User: The target is a ribosome hibernation promotion factor from a bioreactor metagenome. What is its binding site like?

Target sequence: MPEEKEFDIIRKKHFAIKPMMPEEAILQMNLLDHTFFVFRDSESNALSIVYQRKNGGYGLIETDDVQ

Starting minibinder, 87 residues: GKKKLVKKFHKTMKSVFNKVDEAGDDEDDLKLSKKNKRRLRRFGRKLLRYAKKLAKNASEKELEQAIEIFLVIYLNKIMQLVQQDNQ

Backbone model:
């Protein structure tokens, strides 16, 4: 893909991942019937992932990307 | 500057890869096959190349916004591959 076309797509999407608490992210994941959900943690401001564990419960992966 | 943003992006992708790889050793839920780890490393290098190209032409603010999108794409890719390997 041309570099300019990718740049335009990124700008046009008007990127905004709304912050939420991990508990809300879990509810969103469950509502969508997904096994994971990427979100911005409203407390830490880090991009994060919640996921369902096979043996029950949930996991949280935090990245180093903090706003 | 922009060079620091690209460097941080690379470090963040490596950090998340390592966290998932380590968790996969202790937790089958997050285990990645050798094949999918290789695919993920290649995908991360591709995203890094895109970020470097953008750094040449974009403002610092535009680059920062693009890197956030690239990280979201990277995180989704990780979990899609984890899901494939653990279905």
């Amino acid at each position: 893909m041309p570099e300019e076309k990718e740049f335009d797509i990124i700008r046009k999407k008007h990127f905004a991942i709304k912050p939420m608490m991990p508990e809300e992210a879990i509810l969103q994941m469950n509502l969508l019937d997904h096994t994971f959900f990427v979100f911005r943690d409203s407390e830490s401001n880090a991009l994060s992932i919640v996921y369902q564990r096979k043996n029950g419960g949930y996991g949280l992966i935090e990245t180093d990307d903090v706003q | 500057g922009k060079k620091k943003l690209v460097k941080k992006f690379h470090k963040t992708m490596k950090s998340v890869f390592n966290k998932v790889d380590e968790a996969g050793d202790d937790e089958d839920d997050l285990k990645l096959s050798k094949k999918n780890k290789r695919r993920l490393r290649r995908f991360g290098r591709k995203l890094l190349r895109y970020a470097k190209k953008l750094a040449k032409n974009a403002s610092e603010k535009e680059l920062e916004q693009a890197i956030e999108i690239f990280l979201v794409i990277y995180l989704n890719k990780i979990m899609q591959l984890v899901q494939q390997d653990n279905q």

Model: The site spans target strands bearing Phe36, Val38, Leu47, Ile49 and Tyr51, a largely hydrophobic surface accompanied by basic Arg40, Arg53 and Lys54 and an acidic tail. All structures and changes in binding here are computed, not measured. Each variant is compared with the template, the best design so far.

User: What happens with Leu30→Met, Leu75→Glu, Asn76→His and Gln83→Met in the binder?

Model: Loop residue Leu30 rests on target Tyr51. In helix 3, Leu75 contacts target Val38, Ile49 and Thr63, while Asn76 and Gln83 graze target Phe36. Predicted affinity falls sharply, and no reliable pose emerges. Burying a charge at position 75 is a plausible cause, though no mutation is isolated.

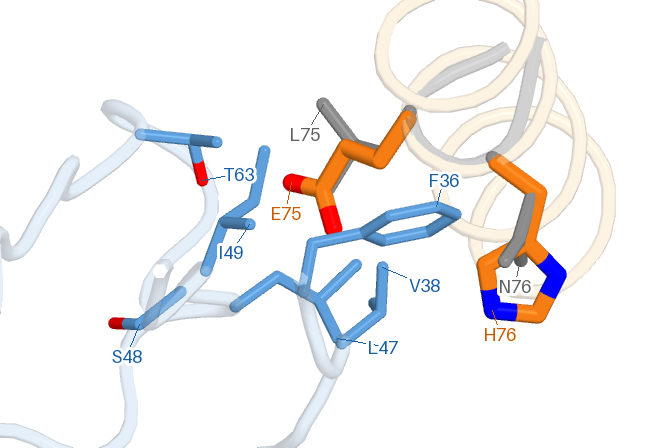
Leu75→Glu and Asn76→His near target Val38 and Ile49, overlaid on the template's pose, with old side chains gray, new ones orange and target residues blue. These views use one predicted model apiece and draw its polar contacts as dashes; the discussion ignores those that don't recur across predictions.

User: And Asp29→Glu, Leu30→Gln, Glu62→Asp and Ala66→Asp?

Model: Asp29 lies against target Arg53 and hydrogen-bonds to the target's Lys54 backbone, and Leu30 meets target Tyr51. The other two lack steady contacts. Predicted binding is reduced, with an uncertain pose. The loop may fit less well with a longer acid and a polar replacement for leucine.

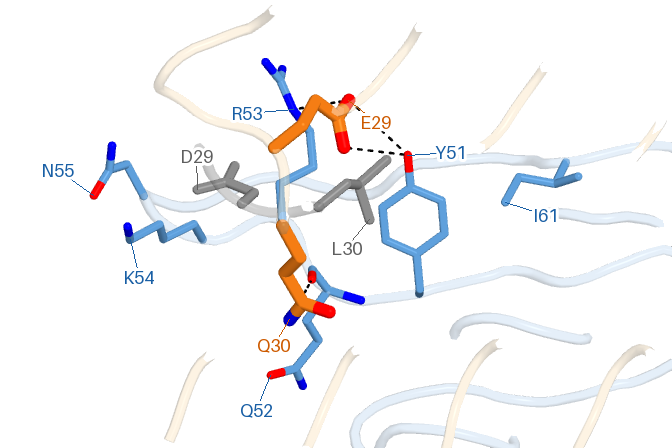
Asp29→Glu and Leu30→Gln beside target Tyr51, Arg53 and Lys54.

User: What about Phe70→Ala with Gln83→Glu?

Model: Phe70 sits against target Ile10, and Gln83 skims target Thr35 and Phe36. Predicted affinity rises, making this the template. Glu83 hydrogen-bonds to target Thr35, while Ala70 only brushes target Phe7. The new bond may help, but so might removing the bulky ring.

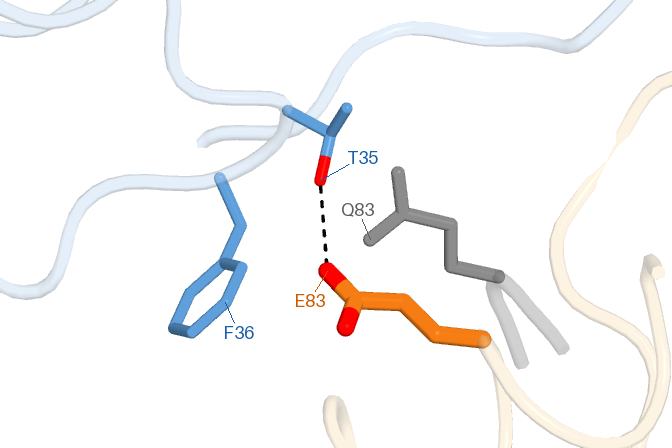
Gln83→Glu beside target Thr35 and Phe36.

User: How do Asp26→Trp and Met79→Val fare?

Model: Asp26 forms a salt bridge with target Arg53, and Met79 nestles among target Phe36, Ile49 and Tyr51. The pair is computed to be highly unfavorable and yields no dependable pose. Short, branched valine probably lacks methionine's reach, and tryptophan cannot keep the salt bridge.

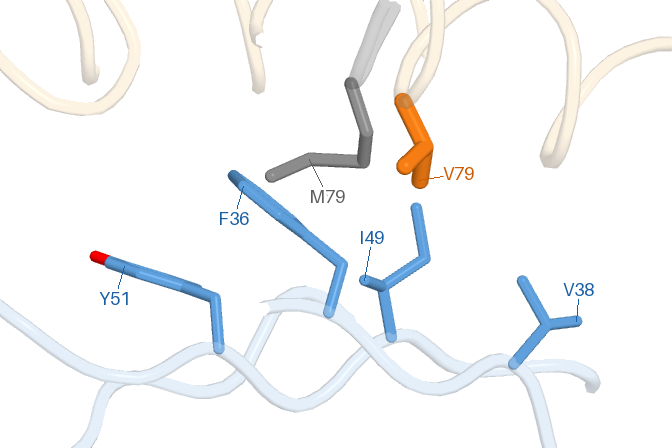
Met79→Val among target Phe36, Ile49 and Tyr51.

User: What do Ile73→Val and Leu75→Met do?

Model: Ile73 touches target Phe7 and Ile10, and Leu75 touches target Val38 and Ile49. Predicted binding is essentially unchanged, so the template stays. In a shifted pose, Val73 loses target Phe7, while Met75 adds target Leu47, Ser48 and Thr63. Flexible, nonpolar methionine seems tolerated, but the extra contacts bring no net gain.

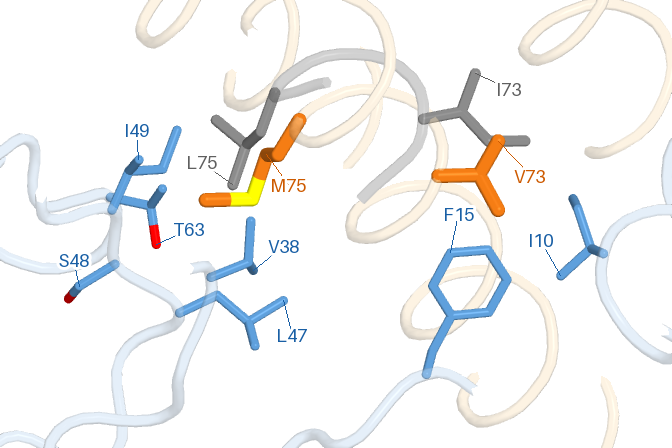
Leu75→Met and Ile73→Val with target Ile10, Val38, Leu47 and Ile49.

User: And Glu68→Leu with Ile73→Gly?

Model: Glu68 pairs with target Arg40, and Ile73 lies on target Phe7 and Ile10. Predicted affinity is lower. The binder shifts, Leu68 meets target Ile17, and Gly73 has no steady partner. Losing the salt bridge may hurt, and glycine may loosen the helix.

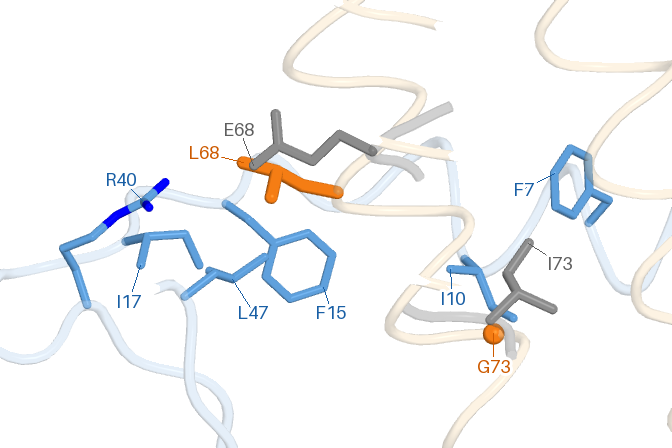
Glu68→Leu and Ile73→Gly with target Phe7, Ile10, Ile17 and Arg40.

User: What if Glu68→Leu comes with Lys4→Asp instead?

Model: Lys4 has no lasting target contact, while Glu68 has its bridge to target Arg40. Predicted affinity falls steeply, and the pose is unresolved. Both variants lacking that bridge lose ground, suggesting that it matters, although neither changes Glu68 alone.

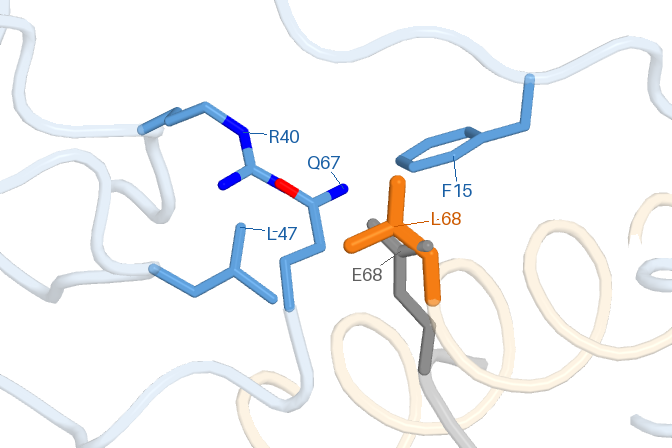
Glu68→Leu near target Arg40, Leu47 and Gln67.

User: How about Ala58→Val and Ile73→Glu?

Model: Ala58 is a loop residue without steady contacts, and Ile73 still touches target Phe7 and Ile10. Predicted binding is improved, and both mutations carry forward. Neither new side chain holds the target, but the pose shifts, giving hydrogen bonds from Asp29 to the target's Lys54 backbone and from Glu68 to target Gln67. Other contacts disappear, and the benefit may be indirect.

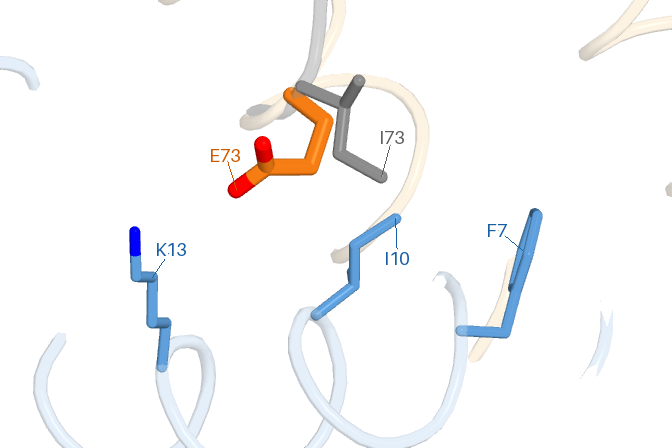
Ile73→Glu near target Phe7, Ile10 and Lys13.

User: What comes of Val72→Leu and Glu83→Ala?

Model: Val72 fits against target Ile17, Val38 and Leu47, and Glu83 bonds to target Thr35. Predicted affinity is much lower. The binder moves, Leu72 contacts target Phe15 instead, and Ala83 loses the bond. Leucine may be too large for valine's niche, though either mutation could be responsible.

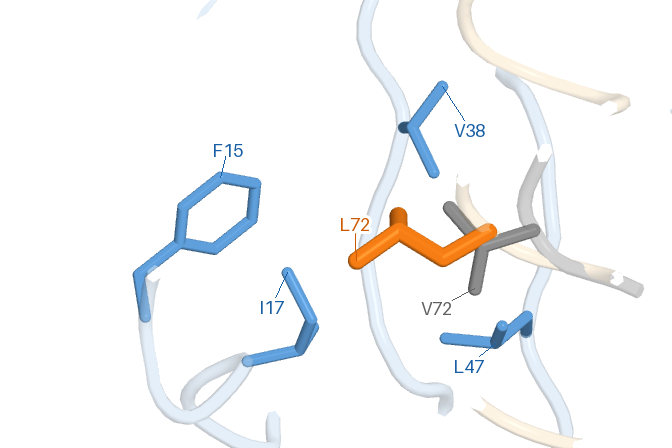
Val72→Leu among target Phe15, Ile17, Val38 and Leu47.

User: And Lys11→Arg, Ile78→Leu, Gln80→Ser and Gln84→Glu?

Model: Gln80 grazes target Phe36, and the others make no consistent contact. The set is computed to be favorable and becomes the template. Ser80 still only grazes that ring, while binder Ile69 gains contact with target Lys13. The mutated residues' contacts do not explain the gain.

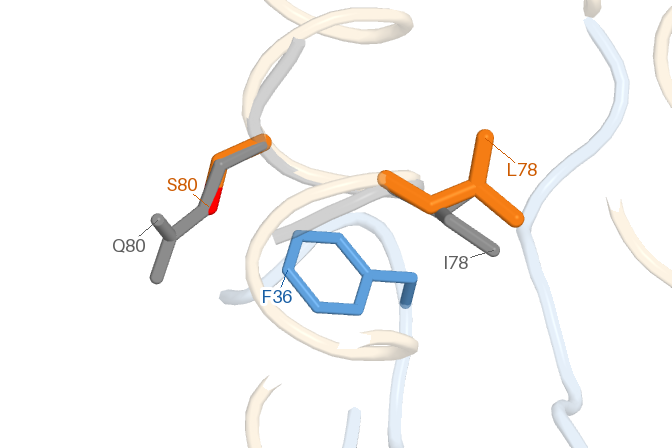
Gln80→Ser and Ile78→Leu with target Phe36.

User: What about Leu30→Ile, Val72→Pro, Glu73→Lys and Glu83→Asp?

Model: Leu30 contacts target Tyr51, Val72 fills its hydrophobic niche, Glu73 has no steady partner, and Glu83 bonds to target Thr35. Predicted binding is greatly reduced, with no trustworthy pose. Proline is the likeliest culprit, since it would interrupt backbone hydrogen bonding in helix 3.

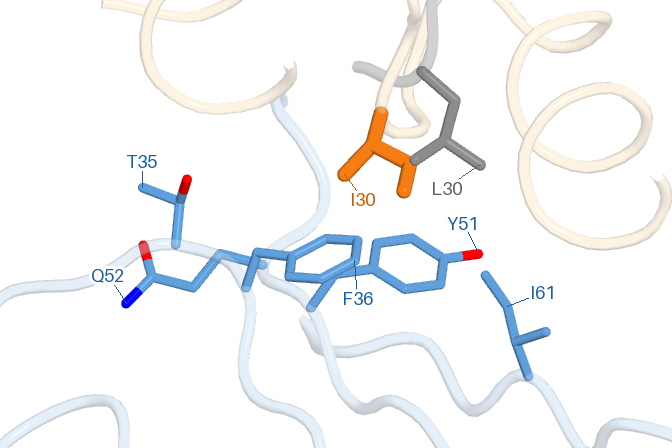
Leu30→Ile near target Phe36, Tyr51 and Ile61.

User: How do Lys8→Ser, Leu30→Phe, Leu71→Met and Leu75→Trp compare?

Model: Lys8 brushes the target's tail, and Leu30 meets target Tyr51. Leu71 touches target Leu47 and Asp65, while Leu75 covers target Val38, Leu47, Ile49 and Thr63. Predicted affinity falls a long way. In a shifted pose, Ser8 bonds to the target's Leu47 backbone, Phe30 keeps target Tyr51, Met71 reaches target Val38 and Ile49, and Trp75 extends to target Phe36, Tyr51 and Ile61. Tryptophan's bulk may displace the binder, whose Thr12 and Lys19 lose their hydrogen bonds.

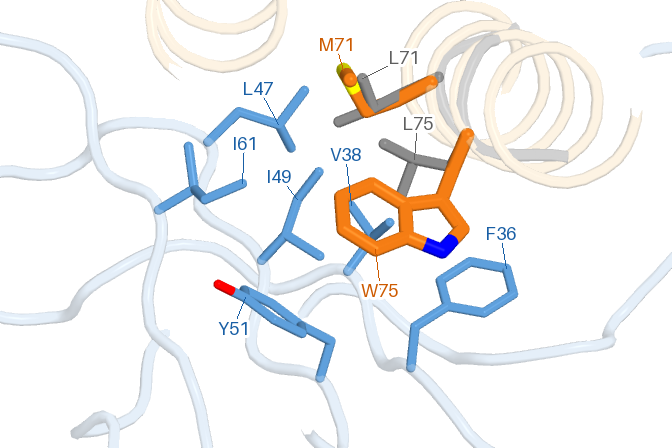
Leu75→Trp and Leu71→Met with target Phe36, Val38, Ile49 and Tyr51, the template overlaid on the variant's pose.

User: And Thr12→Lys, Val20→Trp, Glu68→Val and Met79→Leu?

Model: Thr12 bonds to target Asp64, Val20 skims target Ile61, Glu68 engages target Arg40 and Gln67, and Met79 contacts target Phe36, Ile49 and Tyr51. This combination is computed to be very unfavorable and cannot be placed reliably. Lost polar bonds and added bulk could both contribute, leaving leucine's own effect unknown.

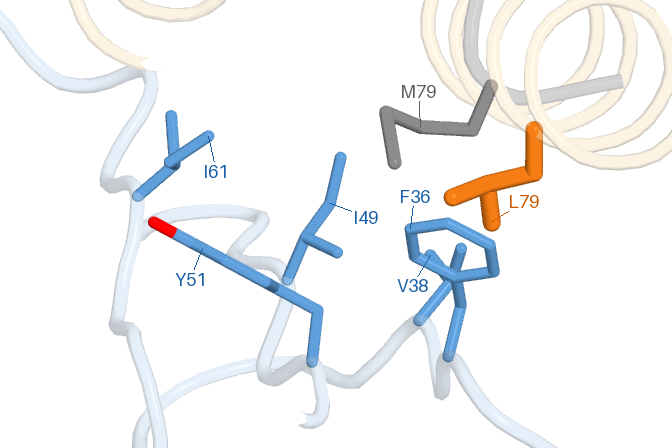
Met79→Leu among target Phe36, Ile49 and Tyr51.

User: What happens with Ser15→Arg, Lys19→His, Asp29→Glu and Leu75→Val?

Model: Ser15 lightly touches target Asp64, Lys19 bonds to the target's Glu62 backbone, Asp29 holds target Arg53 and Lys54, and Leu75 covers the hydrophobic strands. Predicted affinity is far lower. The binder repositions, with Arg15 bonding to the target's Glu62 backbone and both His19 and Glu29 to target Tyr51. Val75 gains target Phe36 but loses target Leu47 and Thr63. The new bonds apparently cannot offset the altered packing.

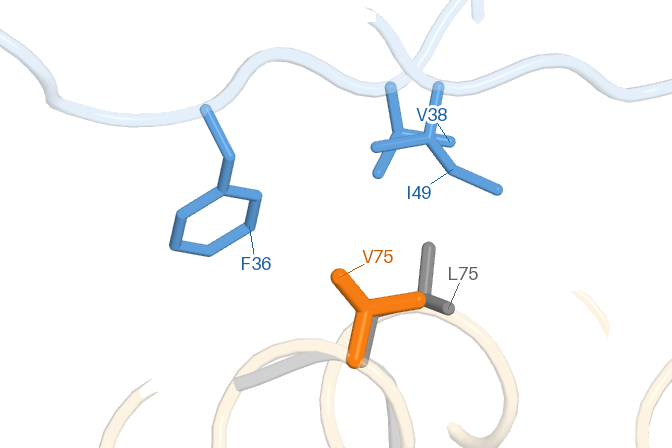
Leu75→Val with target Phe36, Val38 and Ile49, the template overlaid on the variant's pose.

User: What about Asp28→Ala, Asp29→Met, Asn76→Asp and Glu83→Pro?

Model: Asp28 brushes target Lys54, Asp29 bridges to target Arg53, Asn76 skims target Phe36 and Val38, and Glu83 bonds to target Thr35. Predicted binding is severely reduced, with no convincing pose. Stripping acids from the loop probably spoils its match to the basic patch, and proline cannot supply glutamate's hydrogen bond.

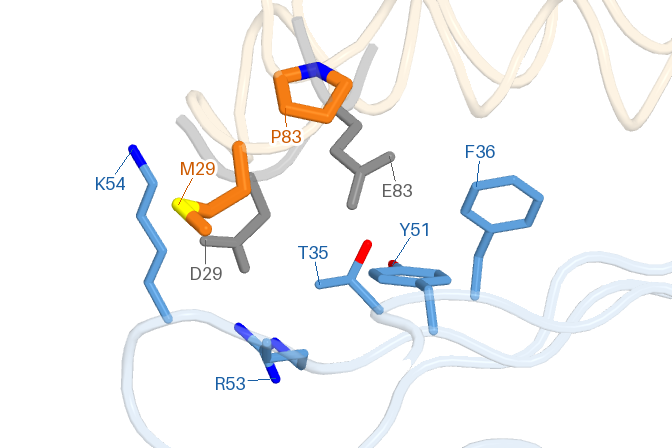
Asp29→Met and Glu83→Pro near target Thr35, Arg53 and Lys54, overlaid on the template's pose.

User: And Lys8→Phe, Val20→Trp, Leu30→Tyr and Met79→Arg?

Model: Lys8 grazes the target's tail, and Val20 grazes target Ile61. Leu30 and Met79 share target Tyr51, with Met79 also on target Phe36 and Ile49. Predicted affinity falls heavily, and the pose remains uncertain. Arginine's charge probably suits that nonpolar surface poorly, and the added rings may crowd the interface.

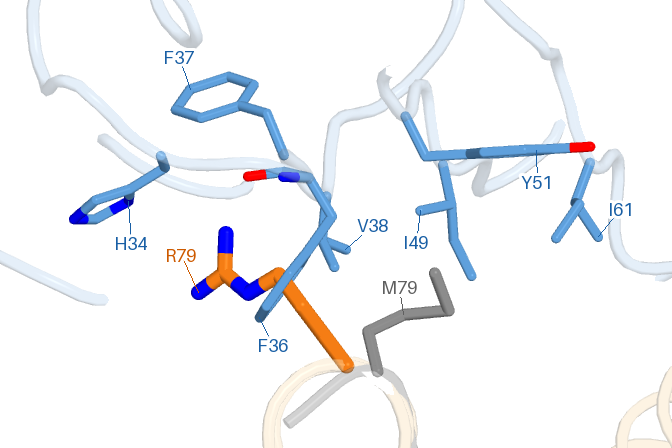
Met79→Arg near target Phe36, Ile49 and Tyr51, overlaid on the template's pose.

User: Which design is best overall, and what does this target want?

Model: The best carries Lys11→Arg, Ala58→Val, Phe70→Ala, Ile73→Glu, Ile78→Leu, Gln80→Ser, Gln83→Glu and Gln84→Glu. Its predicted affinity is far higher than the starting design's, and its interface is modelled with confidence.

Final sequence: GKKKLVKKFHRTMKSVFNKVDEAGDDEDDLKLSKKNKRRLRRFGRKLLRYAKKLAKNVSEKELEQAIEIALVEYLNKLMSLVEEDNQ

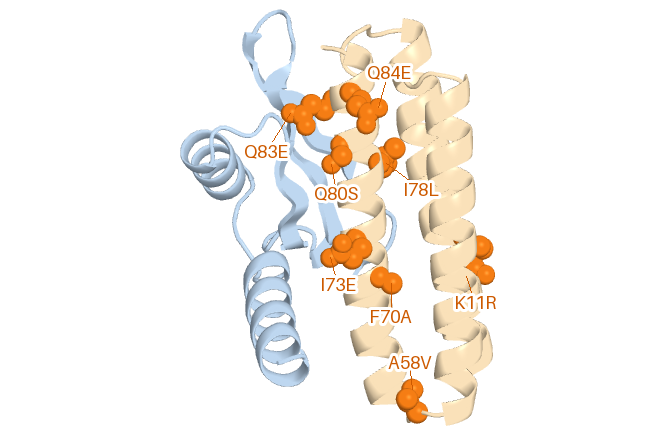
The final complex, with the target pale blue, the binder pale orange and side chains that differ from the start as orange spheres.

The predictions favor moderately sized hydrophobic side chains along binder helix 3, with Leu71, Val72, Leu75 and Met79 covering the target's strands and loop residue Leu30 on target Tyr51. Around them, they favor acids: Glu27 and Asp29 at target Arg53, Glu68 at target Arg40, and Glu83 at target Thr35. In helix 1, Val16 rests on target Thr63, while polar Thr12 and Lys19 bond to the target's Asp64 and Glu62 backbone, respectively.

They disfavor variants that put charge, much more bulk or shorter branched residues in the hydrophobic center, remove the bordering acids, or introduce proline or glycine into helix 3. Because the mutations come in groups, each single-position preference remains an inference.